# Side-chain preferences of a minibinder against a DUF7344 protein

This site on a DUF7344 domain-containing protein from Halobacteria presents two kinds of chemistry: helices that expose leucines and aromatic rings, and an acidic tail ending in tyrosine. A binder has to cover the nonpolar surface while accommodating the charges beside it. However plausible they look, the structures and binding effects described here are computed, not measured.

Target sequence: MLDQILDALAQQRRRRILIALATDNPRHEDEFNSENEALNRSRSRNYHVHLPKLADAGFIEWDQEENTVMRGPRFEEIQPFLELVEEYEDTSSDDGPEY

Starting binder sequence: SPPPLTKRDLRKLADKIEQAADGKLNMAETKAVVREILRVMRDHPEDLSVEIYSGLLLGGVYVKKMIKNGLKASPESKAMIHEAVTMIREALAQ

Modelled complex:
Amino acid sequence: MLDQILDALAQQRRRRILIALATDNPRHEDEFNSENEALNRSRSRNYHVHLPKLADAGFIEWDQEENTVMRGPRFEEIQPFLELVEEYEDTSSDDGPEY
Amino acid sequence: SPPPLTKRDLRKLADKIEQAADGKLNMAETKAVVREILRVMRDHPEDLSVEIYSGLLLGGVYVKKMIKNGLKASPESKAMIHEAVTMIREALAQ
Repeated sequence: MLDQILDALAQQRRRRILIALATDNPRHEDEFNSENEALNRSRSRNYHVHLPKLADAGFIEWDQEENTVMRGPRFEEIQPFLELVEEYEDTSSDDGPEY
Repeated sequence: SPPPLTKRDLRKLADKIEQAADGKLNMAETKAVVREILRVMRDHPEDLSVEIYSGLLLGGVYVKKMIKNGLKASPESKAMIHEAVTMIREALAQ
């Protein structure tokens, strides 16, 4: 349980996917690809690595036929961790997030 | 630019996280612990192993929860913070 949360958040692309879903749900799969990856799904690490990993852990649901990504049944478990990640990844300030 | 991050710096931070869990810090000191965690993760991403990153993230989440609860922590929350401290210390002991 906790190990899955920490593993999901260990990679920047997975963090960006989860933060995007926290902001607006559902999302189209192509929103998470680079321009080159959008042209060729078979080369996409999101398609082959990141989306399957997040779906297997239950943090997202991925409709591969509709190319749709949405919050999964365990999304609420990871939200407090995402809130902390947003505080440091969204700022470039030397002072850091406010407390 | 930020000064280089040392193992001693991370060990001191782990100690402060533990002190927060043990009720040894006041509110201002406990808030400073969270700010330091966030600063380290922002300014030194290449200096953090996965184990140290995970420990700081876990500790940050639960110390922040303590702050929101007036420095009160359930036995579960204290256990999570101590697990975070262990993760950091074990990674540094390599």

The 94-residue binder lays helix 2 against target Y88 and the tail, and helix 3 against target L2, L6, L9, P80, F81 and L84. Each step applies mutations to the binder's running best, initially the starting design.

## 1. S54N + Y62M

On binder helix 3, S54 rests against target L6, and Y62 grazes target F81. The pair comes out about level in the prediction and is not kept. N54 still meets L6 and M62 has no stable partner, suggesting that the ring contributes little.

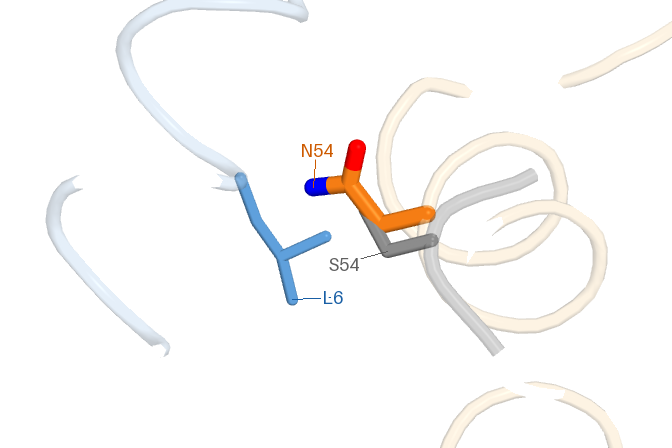
S54N beside target L6, with the old side chain gray, the new one orange and the target blue. Only one of the repeated predictions is pictured each time, with dashes for its possible hydrogen bonds; the text goes by what most predictions agree on, which may be fewer bonds.

## 2. V33T + V34L

On helix 2, V33 has no lasting target contact, while V34 touches target Y99. This variant comes out ahead in the prediction and becomes the running best. T33 stays off the interface and L34 only brushes target L84, so the contacts do not explain the gain.

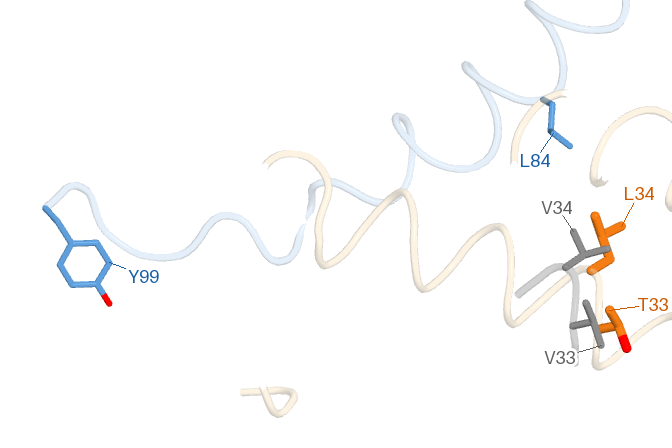
V34L and V33T with target L84 and Y99.

## 3. L57F + L58A

In helix 3, L57 nestles among target L9, F81, L84 and V85, and L58 covers target L2 and F81. The prediction puts the variant far behind, with no reliable binding mode. A ring may crowd the first site while alanine underfills the second.

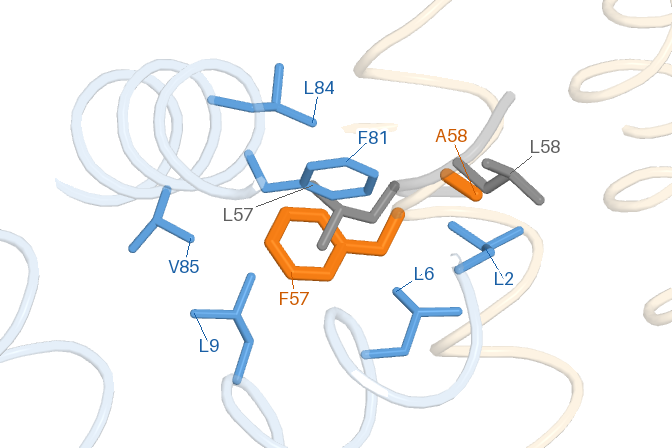
L57F and L58A among target L2, L6, L9, F81, L84 and V85.

## 4. R42N + S54F

R42, on helix 2, lies along target Y88 and T91; S54 meets target L6. These mutations come out far behind, and the binder cannot be placed with confidence. Asparagine may lack arginine's reach, or phenylalanine may overfill serine's space.

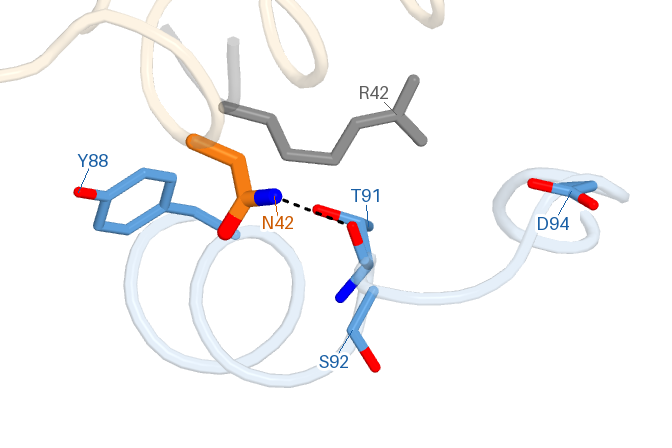
R42N near target Y88, T91, S92 and D94.

## 5. M41F + L57Y

M41, on helix 2, leans on target Y88, and L57 occupies the nonpolar patch around target L9. The result falls far behind in the prediction, without a dependable complex. Both side chains grow, and burying tyrosine's hydroxyl may add a cost.

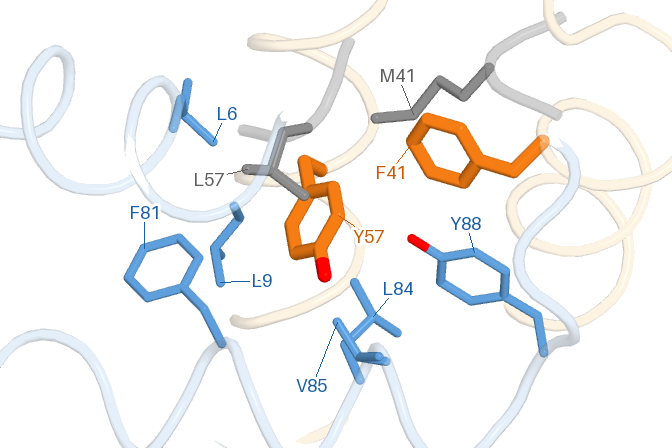
L57Y and M41F with target L9, F81, L84, V85 and Y88.

## 6. M41I + S54V + L57I

The original residues contact target Y88, L6 and the L9 patch, respectively. The triple mutant comes out far behind, its placement uncertain. All three replacements branch at the β-carbon, which may strain the helices or spoil the fit despite their nonpolar character.

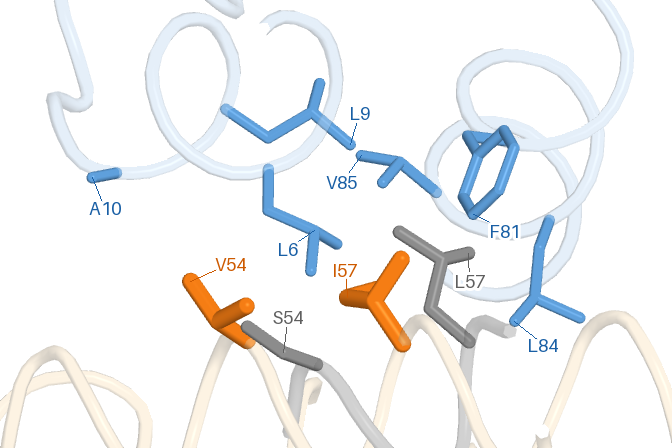
L57I and S54V with target L6, L9, F81, L84 and V85.

## 7. L38V + V61Y

L38 of helix 2 spans target L84 and Y88; V61 of helix 3 meets target P80, F81 and L84. In the prediction, the pair lands far behind. Both positions lose L84, the binder shifts, and its Y53 no longer hydrogen-bonds to target Y88. Shrinking one side chain while enlarging the other may tilt the helices.

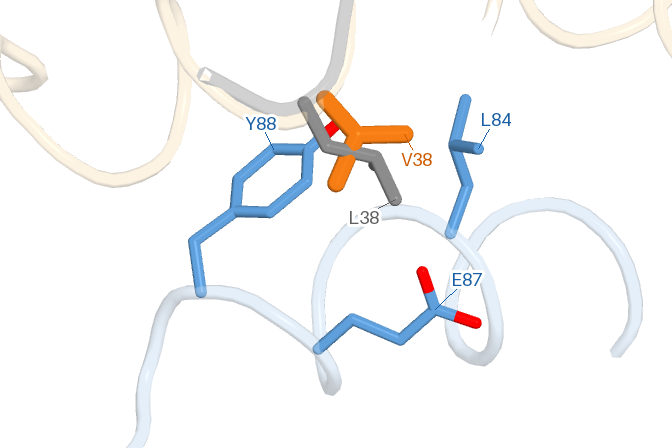
L38V facing target L84, E87 and Y88.

## 8. T33V + M41F + K65E

Of these binder residues, only M41 steadily touches the target, at Y88. The variant comes out behind. F41 keeps that contact but binder R42 loses it, perhaps crowded by the ring. Reversing the charge at 65 may also be unfavorable against an acidic target.

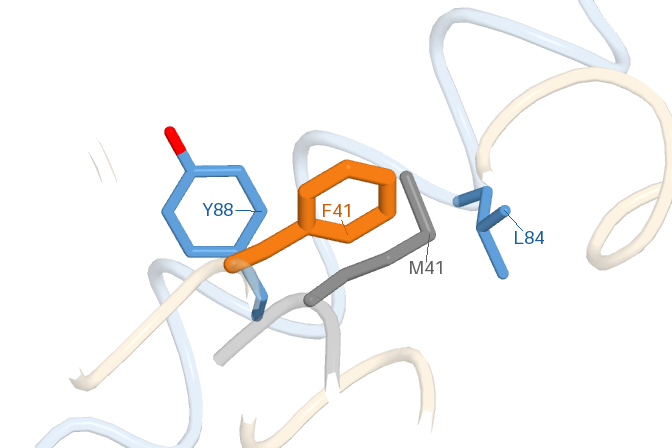
M41F beside target L84 and Y88.

## 9. M41L + Y53F

M41 sits against target Y88, while Y53 of helix 3 touches target R15 and hydrogen-bonds to Y88. The pair comes out ahead in the prediction and is carried forward. L41 retains Y88, and F53 keeps only R15. The hydrogen bond thus appears dispensable, perhaps because it scarcely repays stripping water from the hydroxyl, though either mutation could supply the gain.

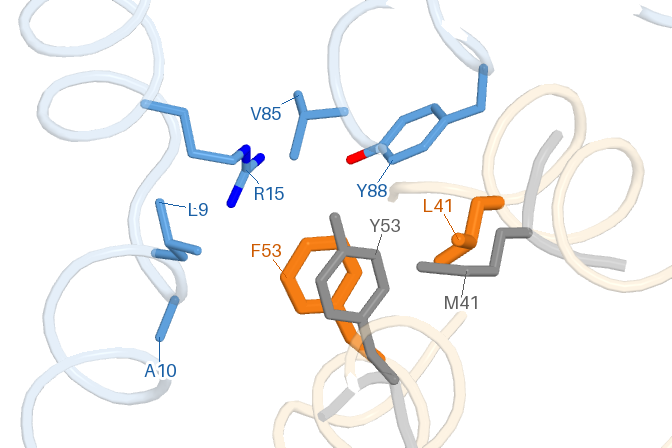
Y53F and M41L with target L9, A10, R15, V85 and Y88.

## 10. L41M + S54N

L41 contacts target Y88, and S54 target L6. This combination comes out far behind. Both contacts persist and binder R42 gains a hydrogen bond to target T91, leaving the drop unexplained. M41 and N54 are tolerated together in step 1, so their effect may depend on the surrounding sequence.

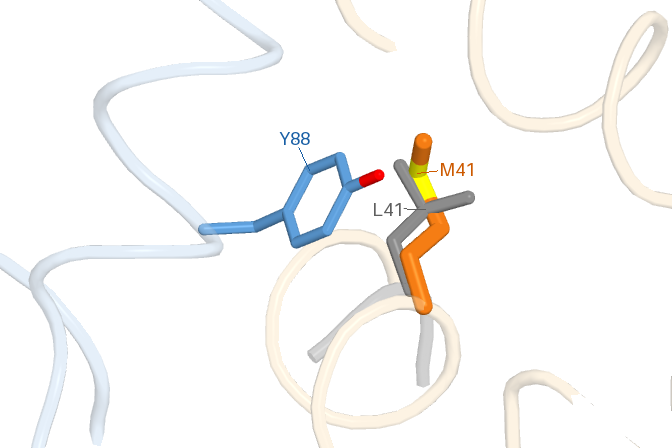
L41M against target Y88.

## 11. E29D + L38T + L58V

E29 of helix 2 has no steady partner, L38 reaches target L84, E87, Y88, P97 and Y99, and L58 meets target L2 and F81. The prediction leaves this variant far behind. V58 adds target L6, but T38 keeps only Y88, and binder K31 and K64 stop resting on Y99. A short, polar residue at 38 probably supports the tail poorly.

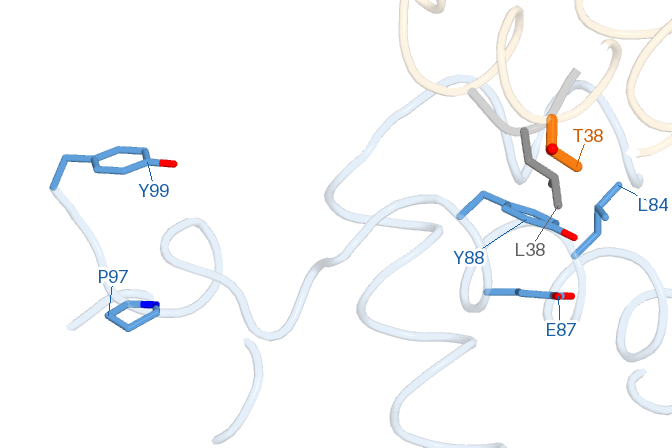
L38T with target L84, E87, Y88, P97 and Y99.

## 12. L41W + K64Y

L41 adjoins target Y88; K64 of helix 3 forms a salt bridge with target E87 and touches target Y99. The double mutant comes out far behind, and no trustworthy arrangement emerges. Tryptophan's bulk, the loss of the charge pair, or both could be responsible.

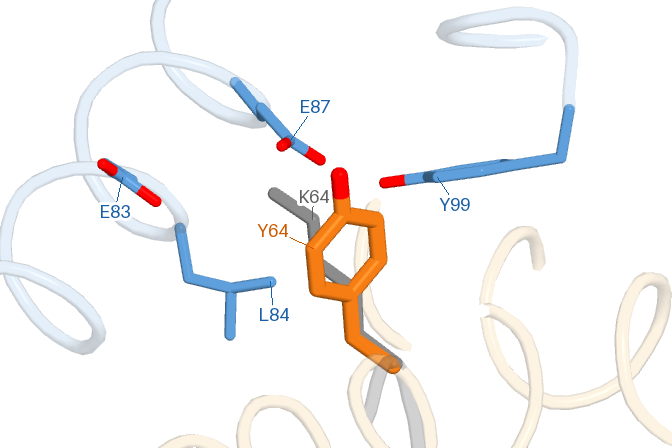
K64Y, laid onto the earlier design's pose, near target E83, L84, E87 and Y99.

## 13. R35K + L41W

R35 of helix 2 skims target D95 and P97, while L41 meets target Y88. The outcome is far behind the running best. K35 still skims P97, but W41 moves to target L84 and V85, and binder L57, L58 and V61 each lose a contact. The large indole plausibly disturbs the seating of helix 3.

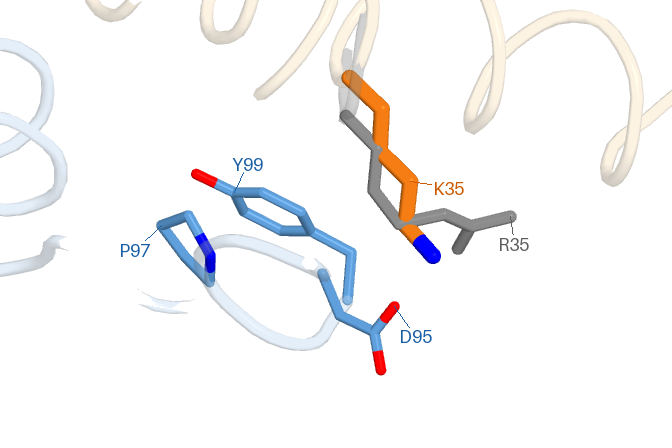
R35K near target D95, P97 and Y99.

## 14. R42Q + F53L + L58I

R42 touches target Y88 and T91 and hydrogen-bonds to the backbone of target S93. F53 meets target R15, and L58 target L2 and F81. Together the mutations come out far behind in the prediction, with no credible docking geometry. Losing a charge, a ring and leucine's shape at once may loosen several parts of the interface.

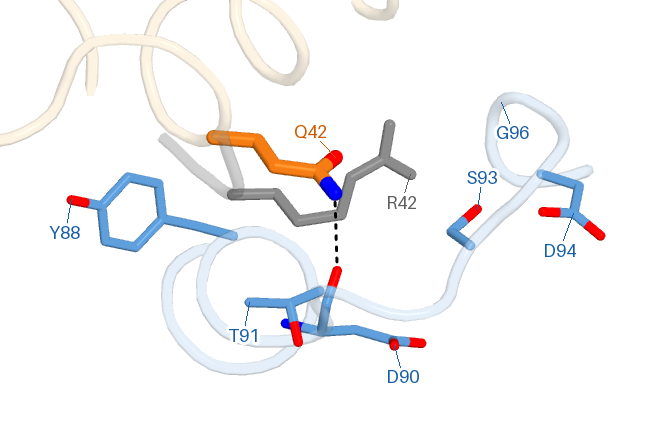
R42Q with target Y88, T91 and S93.

## 15. K24E + K65F + M80N

Neither K24, in a loop, nor K65, on helix 3, has a stable target contact; M80 of helix 4 grazes target L2. The variant comes out ahead and is the new running best. F65 now covers target P80, and N80 settles against L2. These contacts may widen the interface, although no mutation is tested alone.

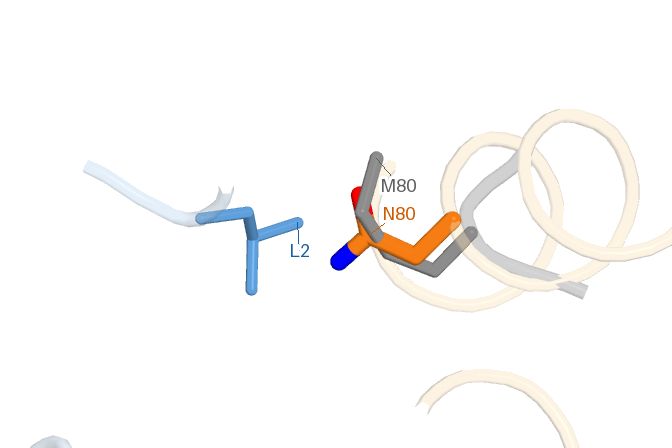
M80N beside target L2.

## 16. L58Y + I67Y

L58 lies among target L2, L6 and F81, and I67 of helix 3 brushes target Y99. The two tyrosines finish far behind in the prediction. Y67 engages Y99, but Y58 loses L6 and binder N80 loses L2, suggesting that the ring fits poorly at 58.

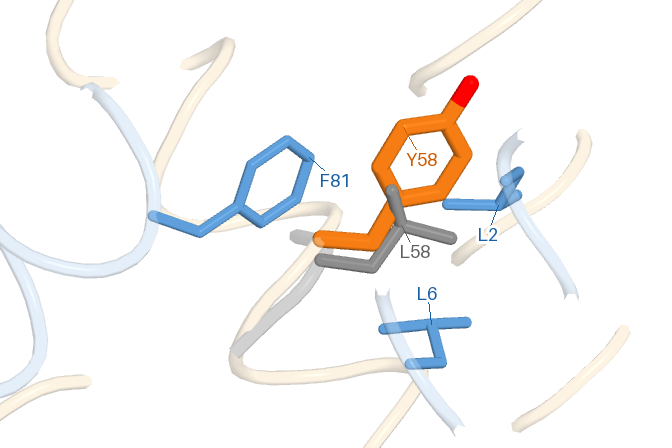
L58Y among target L2, L6 and F81.

## 17. F53Y + V61I

F53 rests on target R15, and V61 on target P80, F81 and L84. This pair comes out behind. Y53 hydrogen-bonds to target R15 and Y88, and I61 keeps valine's partners, yet binder F65 and N80 lose their contacts. The added bonds may not offset poorer packing at the edges.

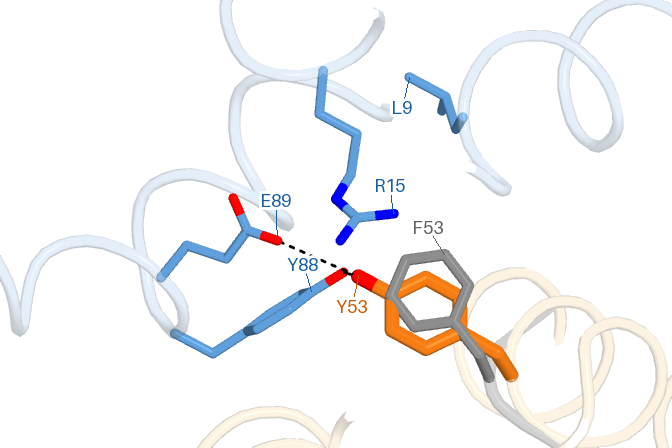
F53Y with target L9, R15, Y88 and E89.

## 18. Q19K + G55A

Q19 of helix 1 and G55 of helix 3 both lack persistent target contacts. The prediction is essentially unchanged, and the running best stands. Neither replacement engages the target, which may explain the tie, although binder L57 and M87 shed some contacts.

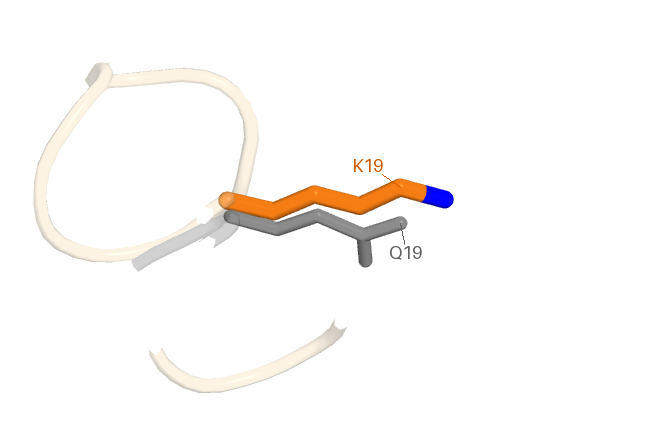
Q19K, with no target residue close enough to be drawn.

## 19. R35I + L58Y

R35 lightly touches target D95, while L58 contacts target L2, L6 and F81. The variant comes out far behind in the prediction. I35 reaches target Y99, but Y58 loses F81, and binder F65 and N80 disengage. As in step 16, tyrosine may be too large to serve all three of leucine's partners.

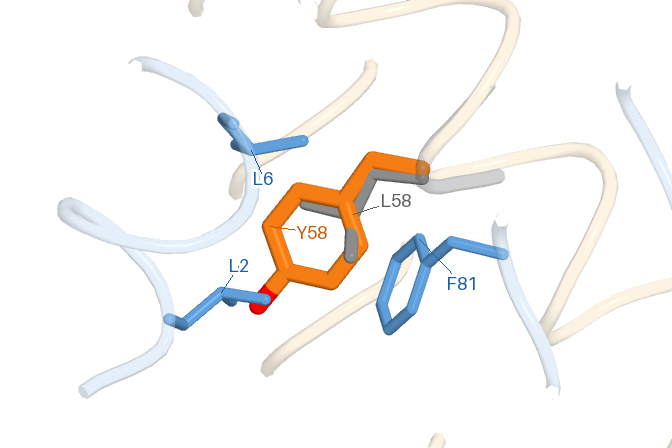
L58Y facing target L2, L6 and F81.

## The final design and what the target favors

The overall best is the design from step 15, which carries K24E + V33T + V34L + M41L + Y53F + K65F + M80N. It comes out far ahead of the start in the prediction, with a confidently modelled interface.

Final binder sequence: SPPPLTKRDLRKLADKIEQAADGELNMAETKATLREILRVLRDHPEDLSVEIFSGLLLGGVYVKFMIKNGLKASPESKANIHEAVTMIREALAQ

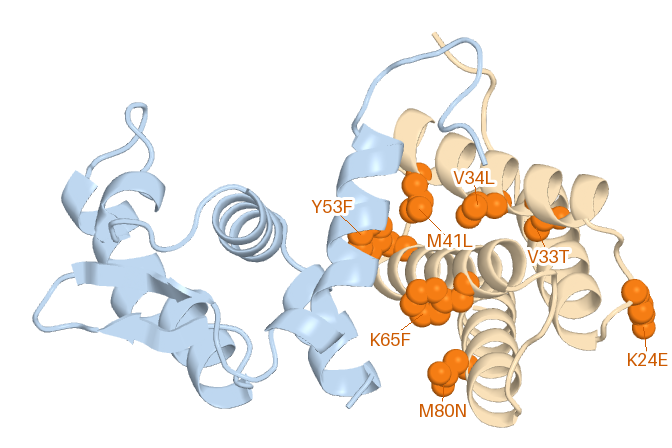
The final complex, with the target pale blue, the binder pale orange and side chains that differ from the start as orange spheres.

The predictions favor an aliphatic core of closely matched shape: binder leucines at 38 and 41 against target Y88, and leucines at 57 and 58 with valine at 61 over target L2, L6, L9, F81 and L84. Around it, they favor phenylalanine at 53 against target R15, a small residue at 54 beside target L6, arginine at 42 along target Y88, and lysine at 64 paired with target E87. Binder F65 and N80 appear to add useful contact at the rim.

Because every step combines mutations, these preferences are inferences. They argue against aromatic rings in the core, against shortening or β-branching its leucines, and against pursuing hydrogen bonds at the expense of packing.